A nanobody against a Sphingomonas response regulator

The starting design was a nanobody (VHH) modelled against a response regulator from Sphingomonas. All structures and binding effects described here were predicted by computer, and experiments might show otherwise.

Target sequence: MTVPIRILVVDDSMTIRAMLETVFAREPGVKVVGVASSAEEAERMIDQFRPSVVTVDIAMPGMDGLALLDRLVAEGQTHVVMLSSHTESAIESLGRGAVGFFDKRRILSDAKGLVQLIRRAARGSIARNPILS

Starting nanobody: QVQLQESGGGLVQAGGSLRLSCAASGRIGSDYDMGWFRQAPGKEREFVAAVDVSDGSTYNADSVKGRFTISRDNAKNTVSLQMNSLKPEDTAVYYCAANDFDPRSGKSRDYWGQGTQVTVSS

Predicted complex (target, then binder):
Amino acid sequence: MTVPIRILVVDDSMTIRAMLETVFAREPGVKVVGVASSAEEAERMIDQFRPSVVTVDIAMPGMDGLALLDRLVAEGQTHVVMLSSHTESAIESLGRGAVGFFDKRRILSDAKGLVQLIRRAARGSIARNPILS
Amino acid sequence: QVQLQESGGGLVQAGGSLRLSCAASGRIGSDYDMGWFRQAPGKEREFVAAVDVSDGSTYNADSVKGRFTISRDNAKNTVSLQMNSLKPEDTAVYYCAANDFDPRSGKSRDYWGQGTQVTVSS
């Protein structure tokens, strides 16, 4: 049985969300199950769709993506890949428990790298964040 | 301040063609993607096509694949959408969009044109 990797996309930019959807729509075994424009919307959709991977924009209005990352890591039910054009955020994101970081300026130009990162992130769910990881 | 101005919309019979253009002015940098969205009455705005700033790769929505071609002219700072084999379902306001990244904060910002009407009659 081939179960697709279920992705929730969280970004306040309609153009970024559309580009991510387009990249993932072309990939077998990956399915975008929702797109959210805010952390509040994302949390409702995570409860509803139970995605295995969530892509989270670090710099969202109203609630930064690092706060959402912290909550999702504490829940331990999904893997988080952070997106940002500010690459200095990578170390902090990974240190807080993100399983990946991607430069969102490269979504189209490195679409293959992004998809590979998503596939690795989904397999990282195997090591389901025990409290001591 | 970035401004996007669409042109080329109009009325066309089904099966016909139109070419839309979008000119960007202001302080839009070289680190932005450009694309087209459309919105039919009573529907949400939907993605049509985009072109990557770095290598010129293009992406199209499935509903227009094979019929619409996006291209970019860096010398004129414009993006165009060639629309062939038009169907009544393509009737919508077409919006040019750009996503520009603020290198200081890592935030991105969408810019939208005012839209141009495309009407495809049967």
């Amino acid at each position: 049985m081939t179960v697709p990797i279920r992705i929730l996309v969280v970004d306040d930019s309609m153009t970024i969300r559309a580009m991510l959807e387009t990249v993932f729509a072309r990939e077998p075994g990956v399915k975008v199950v929702g797109v959210a424009s805010s952390a509040e919307e994302a949390e409702r959709m995570i409860d509803q769709f139970r995605p295995s991977v969530v892509t989270v924009d670090i710099a969202m209005p109203g609630m930064d993506g690092l706060a959402l990352l912290d909550r999702l890591v504490a829940e331990g039910q999904t893997h988080v890949v952070m997106l940002s054009s500010h690459t200095e955020s990578a170390i902090e994101s990974l240190g807080r428990g993100a399983v990946g970081f991607f430069d969102k300026r490269r979504i189209l130009s490195d679409a293959k790298g992004l998809v590979q990162l998503i596939r690795r992130a989904a397999r990282g769910s195997i090591a389901r964040n025990p409290i001591l990881s | 301040q970035v401004q996007l101005q669409e042109s080329g919309g109009g009325l066309v019979q089904a099966g016909g063609s139109l070419r839309l253009s979008c000119a960007a002015s202001g302080r839009i940098g070289s680190d932005y993607d450009m694309g087209w969205f459309r919105q039919a009455p009573g529907k949400e705005r939907e993605f049509v096509a985009a072109v990557d700033v770095s290598d010129g790769s293009t992406y199209n929505a499935d509903s227009v694949k094979g019929r619409f071609t996006i291209s970019r002219d860096n010398a004129k700072n414009t993006v165009s959408l060639q629309m062939n084999s038009l169907k009544p379902e393509d009737t919508a306001v077409y919006y040019c969009a750009a996503n520009d990244f603020d290198p200081r904060s890592g935030k991105s910002r969408d810019y939208w044109g005012q839209g141009t009407q495309v009407t495809v009659s049967s």

Numbering runs sequentially along each chain and follows no antibody scheme. Residues belong to the binder unless assigned to the target.

The framework residues F37, R45, F47 and W112 lay along a target helix, covering its M14, T15, A18 and T22. CDR1 met target M19, while CDR2 bridged the helix and the target loop bearing L108 and S109. CDR3 formed hydrogen bonds at the start of the helix and with target S85 and K104.

Trial 1. D110Q replaced a CDR3 aspartate that hydrogen-bonded to target S13, T15 and the backbone of M14. Predicted binding was far weaker than for the starting design, which was kept. The variant had no reliable pose. Aspartate probably suited this site because a short, negatively charged side chain complements the exposed backbone NH groups at the start of a helix.

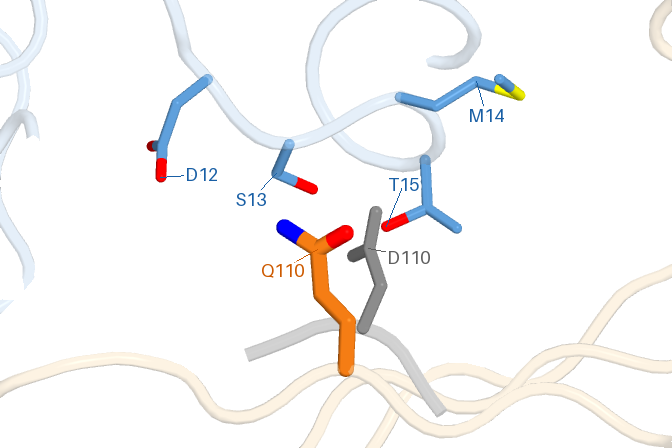
D110Q, laid onto the earlier pose near target S13, M14 and T15, with the old side chain gray, the new one orange and target residues blue. In every panel, a dashed line is a polar contact in that particular model; some don't hold up in repeat predictions, and the text doesn't count them.

Trial 2. G106A/D110Y changed the same aspartate and a CDR3 glycine whose backbone hydrogen-bonded to target S85. Predicted affinity fell steeply, and neither replacement was kept. The binder could not be placed with confidence. Losing the aspartate may have been enough, as in trial 1, so the effect of alanine remained unknown.

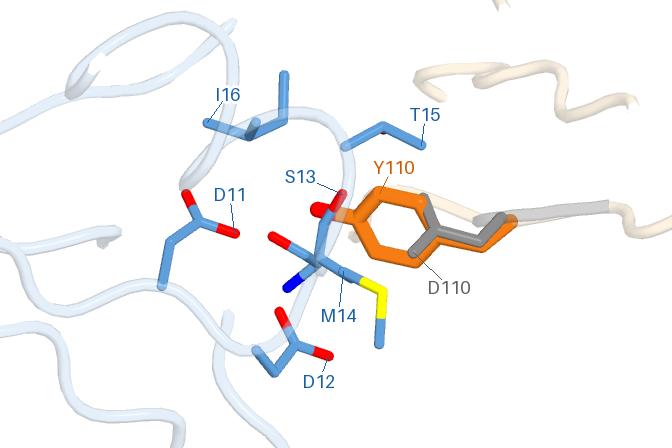
D110Y, laid onto the earlier pose beside target D11 through I16.

Trial 3. A97V enlarged a residue at the base of CDR3 that only grazed target T15. The variant was expected to be a much stronger binder and became the best design so far. Valine still hardly reached the target, so its own contacts did not explain the gain. Elsewhere, A50 met target M19, S57 met target L108 and D52 gained a hydrogen bond to target S109, while N99 and D110 lost some contact with target T15. The branched side chain may have adjusted how the binder sat.

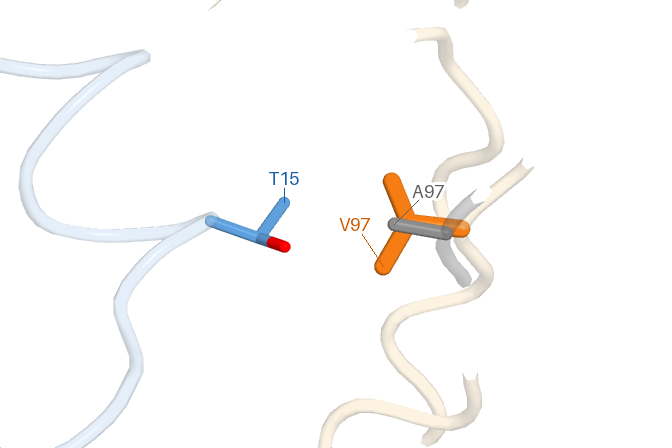
A97V beside target T15.

Trial 4. S108D replaced a CDR3 serine that hydrogen-bonded to target K104. Predicted affinity was essentially unchanged, and serine stayed. The aspartate formed a salt bridge with that lysine but also approached the acidic target residues D11 and D57. Attraction and repulsion plausibly cancelled.

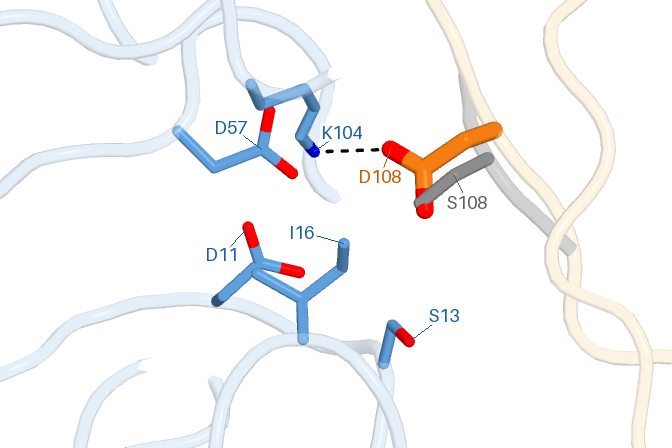
S108D among target D11, D57 and K104.

Trial 5. Y59F/P103F altered a CDR2 tyrosine resting against target T22, V23, R26, L108 and A111, and a CDR3 proline that brushed target H86. Predicted binding was weaker than for the best design so far, and the pair was dropped. F59 kept the tyrosine's contacts, F103 found no lasting partner, and D52 lost its hydrogen bond to target S109. Either the missing hydroxyl or the loss of proline's restraint on the loop could have been responsible.

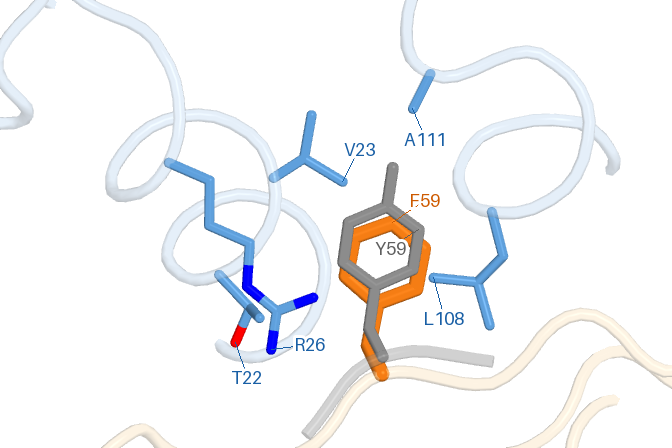
Y59F with target T22, V23, R26, L108 and A111.

Trial 6. D52T/G106H changed a CDR2 aspartate that touched target L108 and hydrogen-bonded to target S109, along with the glycine bonded to target S85. Predicted affinity was much lower, so both were discarded. T52 still touched target L108 and H106 leaned on target H86, but the hydrogen bonds disappeared, as did contacts made by A50, D55 and S57. Both loops appeared disturbed, and their shares of the loss could not be separated.

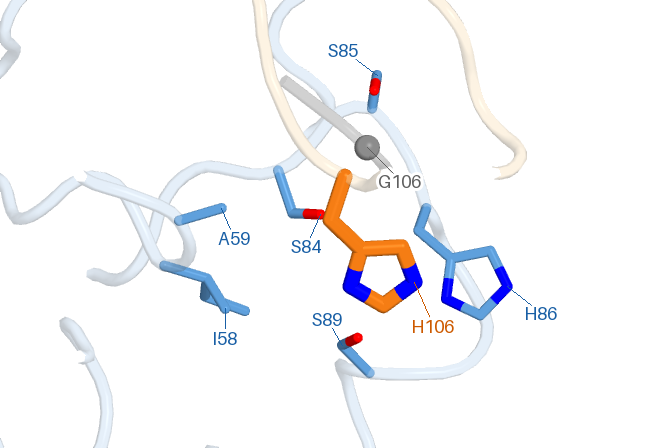
G106H near target A59, S84, S85 and H86.

Trial 7. A50Q/G106N put amide side chains in place of the alanine against target M19 and the glycine bonded to target S85. The result was expected to be a far weaker binder and was set aside. No dependable pose emerged. Crowding at either small residue was a possible cause.

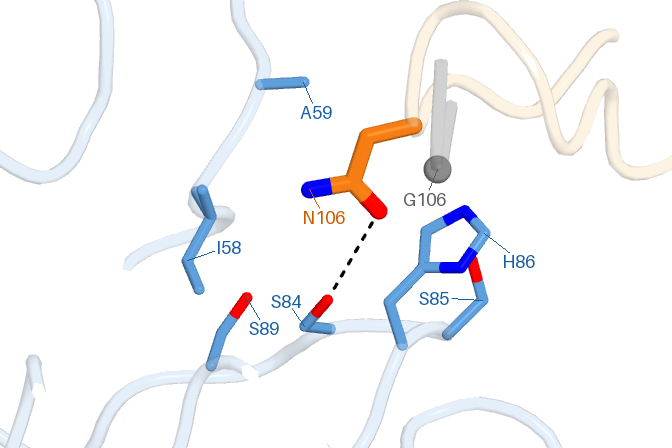
G106N near target A59, S84, S85 and H86.

Trial 8. Y59F/D110G removed the hydroxyl from the ring spanning the target helix and L108, and the carboxylate at the start of that helix. Predicted affinity fell sharply, leaving the best design so far unchanged. As with the earlier replacements of D110, the pose was uncertain. That pattern pointed to the lost aspartate, although Y59F may have contributed.

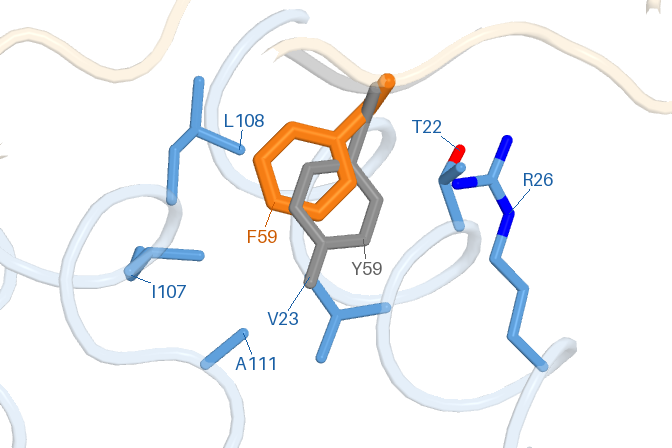
Y59F, laid onto the earlier pose near target T22, V23, R26 and L108.

Trial 9. F101G/G106N removed a CDR3 ring lying against target S85, K104 and R105 and replaced the glycine bonded to target S85. Predicted binding was much weaker, and the pair went no further. Both new residues made only glancing contact, the backbone hydrogen bond was gone, and A50, Y59 and K107 lost contacts too. An empty space at 101, an altered loop shape at 106, or both could account for this.

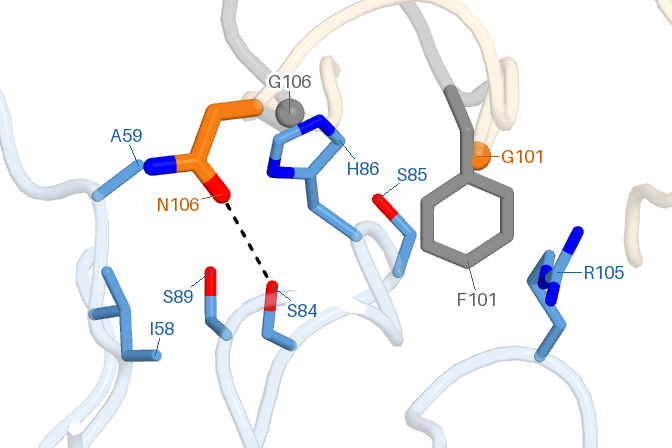
F101G and G106N with target A59, S85, H86 and R105.

Trial 10. S57G/G106L changed a CDR2 serine touching target L108 and, again, the glycine bonded to target S85. The variant had far lower predicted affinity and was not kept. G57 scarcely reached the target, and L106 skimmed target A59 without the backbone hydrogen bond. The recurring losses suggested that the loop needed glycine's small size or backbone freedom at 106, though that position had never been changed alone.

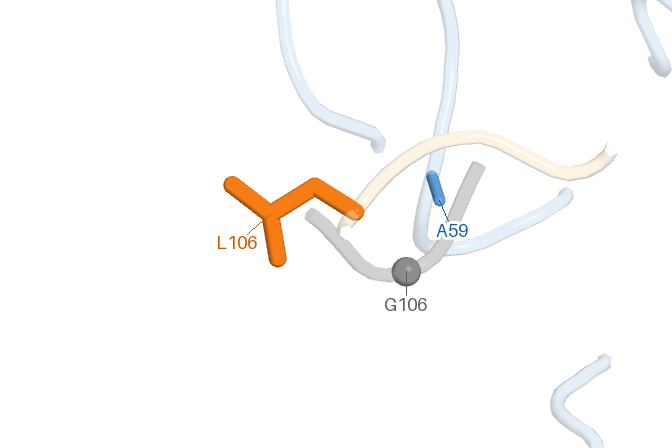
G106L beside target A59, with the old binder laid onto the new pose.

Trial 11. D52N/K107R neutralized the aspartate that contacted target L108 and S109 and exchanged a CDR3 lysine resting on target A59. Predicted affinity rose, and both replacements joined A97V in the best design so far. N52 made only faint contact, while R107 reached target P61. D55 now hydrogen-bonded to target S109, and S57 also settled against it. The gain may have come from this rearrangement of CDR2 or from arginine's longer reach.

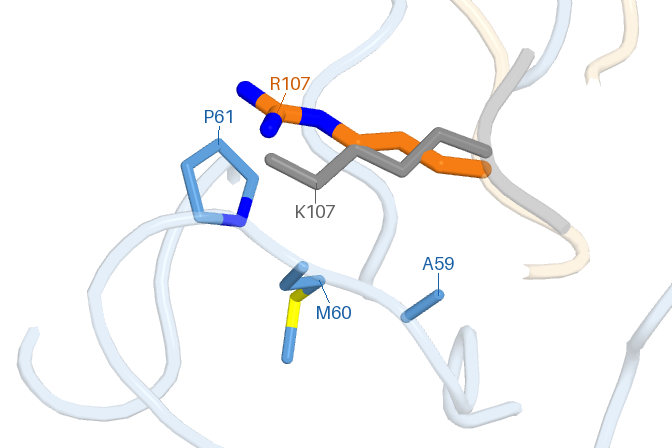
K107R with target A59, M60 and P61.

Trial 12. D55H/F101Q replaced the aspartate newly bonded to target S109 and the ring lying against target I16, S85, K104 and R105. Predicted binding was stronger, and both were carried forward. H55 rested on target S109. Q101 stayed against target S85, K104 and R105 and hydrogen-bonded to that serine, as did the backbone of D102, while N52 closed on target L108. Glutamine may have suited these polar loops, but the credit could not be divided between the replacements.

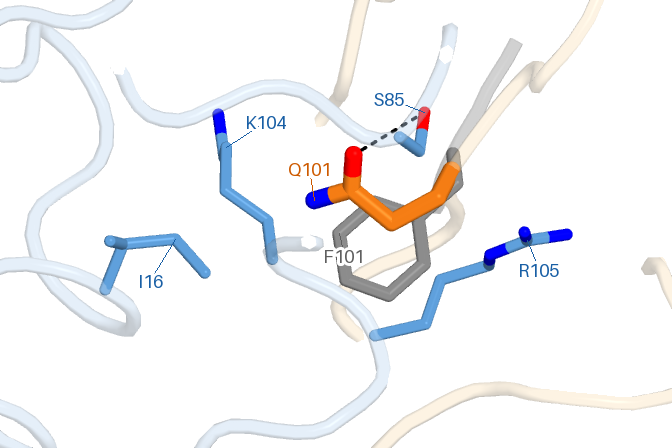
F101Q with target I16, S85, K104 and R105.

Trial 13. Q101F/S108D restored the ring in place of the glutamine bonded to target S85 and replaced the serine bonded to target K104. Predicted affinity stayed about level with that of the best design so far, which was retained. F101 now met target H86, and salt bridges joined D108 to target K104 and D33 to target R105. The backbones of D102 and R104 lost their hydrogen bonds to target S85 and H86. Gains and losses seemed to balance, suggesting that glutamine was not the only workable residue at 101.

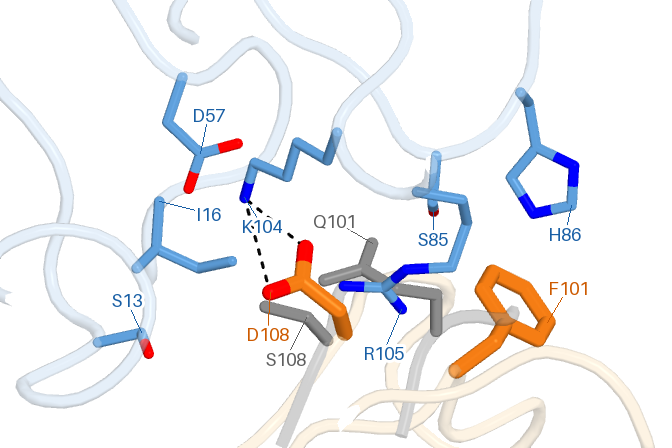
Q101F and S108D with target S85, H86, K104 and R105.

Trial 14. S57N/G106S changed the serine against target L108 and S109 and the glycine, which by now only skirted target S85 and nearby residues. This variant was expected to be a weaker binder and was dropped. N57 preserved the serine's contacts and S106 made little contact, but Q101 lost its hold on target S85 and R104 its backbone bond to target H86. Even a small side chain at 106 may have shifted CDR3, although an effect of S57N could not be excluded.

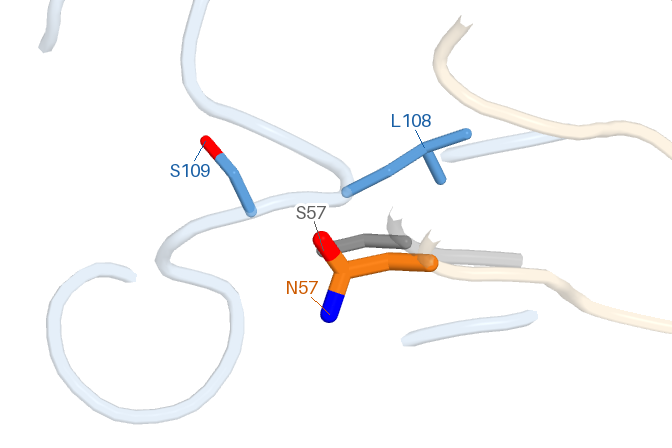
S57N beside target L108 and S109.

Trial 15. D31A/D33S removed two CDR1 carboxylates, the first at the fringe of target R105 and the second against target M19. Predicted affinity fell a long way, and neither replacement was adopted. A31 had no consistent partner, and S33 only brushed target T15 and M19. Y32 gained contacts with target I16, M19 and the K104 backbone, while Y59 parted from target A111 and Q101 from target K104. Poorer cover of the methionine, or less negative charge near the target's basic loop, may have outweighed those gains.

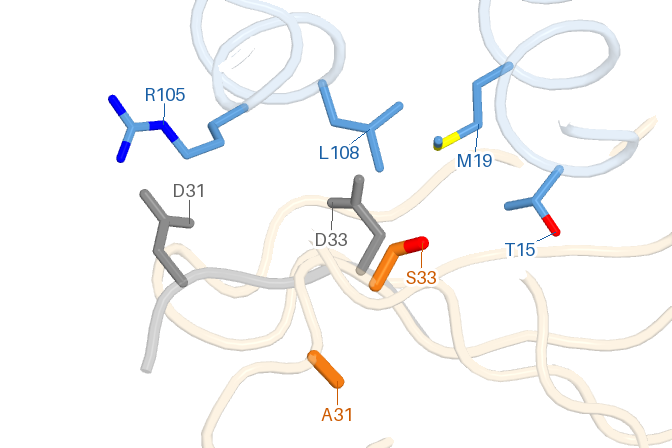
D31A and D33S with target T15, M19, R105 and L108.

The best design overall came from trial 12 and carried D52N/D55H/A97V/F101Q/K107R. Its predicted binding was far stronger than that of the starting design, and its interface was modelled with confidence.

Final nanobody: QVQLQESGGGLVQAGGSLRLSCAASGRIGSDYDMGWFRQAPGKEREFVAAVNVSHGSTYNADSVKGRFTISRDNAKNTVSLQMNSLKPEDTAVYYCVANDQDPRSGRSRDYWGQGTQVTVSS

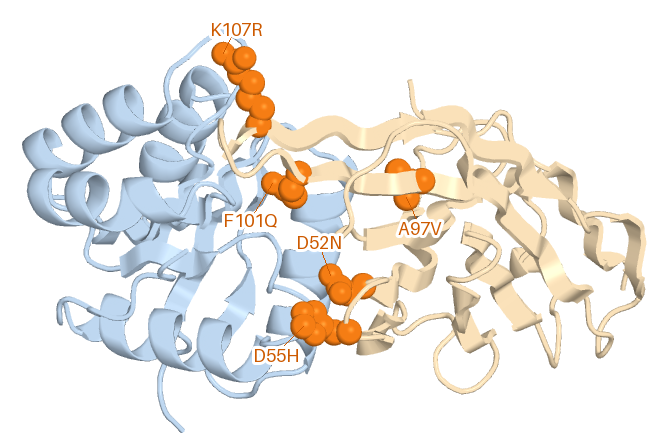
The final complex, with the target pale blue, the binder pale orange and the side chains that differ from the start as orange spheres.

The predictions favored a binder that covered the target helix from M14 to R26 with largely aromatic and nonpolar surfaces, supplied by F37, F47, A50, Y59 and W112 and flanked by D33 and R45. At the start of that helix they favored aspartate at 110, where even glutamine brought a large loss, with N99 bonding alongside it. Valine at 97 gave the only gain traceable to a single replacement, despite making almost no contact.

Against the target's loops, the predictions favored mostly polar partners: N52, H55 and S57 at target L108 and S109, R107 near target A59, and serine or aspartate at 108 for target K104. Position 101 accommodated glutamine or phenylalanine beside target S85 and H86. The clearest change to avoid was replacing D110. Evidence from paired replacements also argued against adding a side chain at G106, removing the one at 101, or stripping both CDR1 aspartates.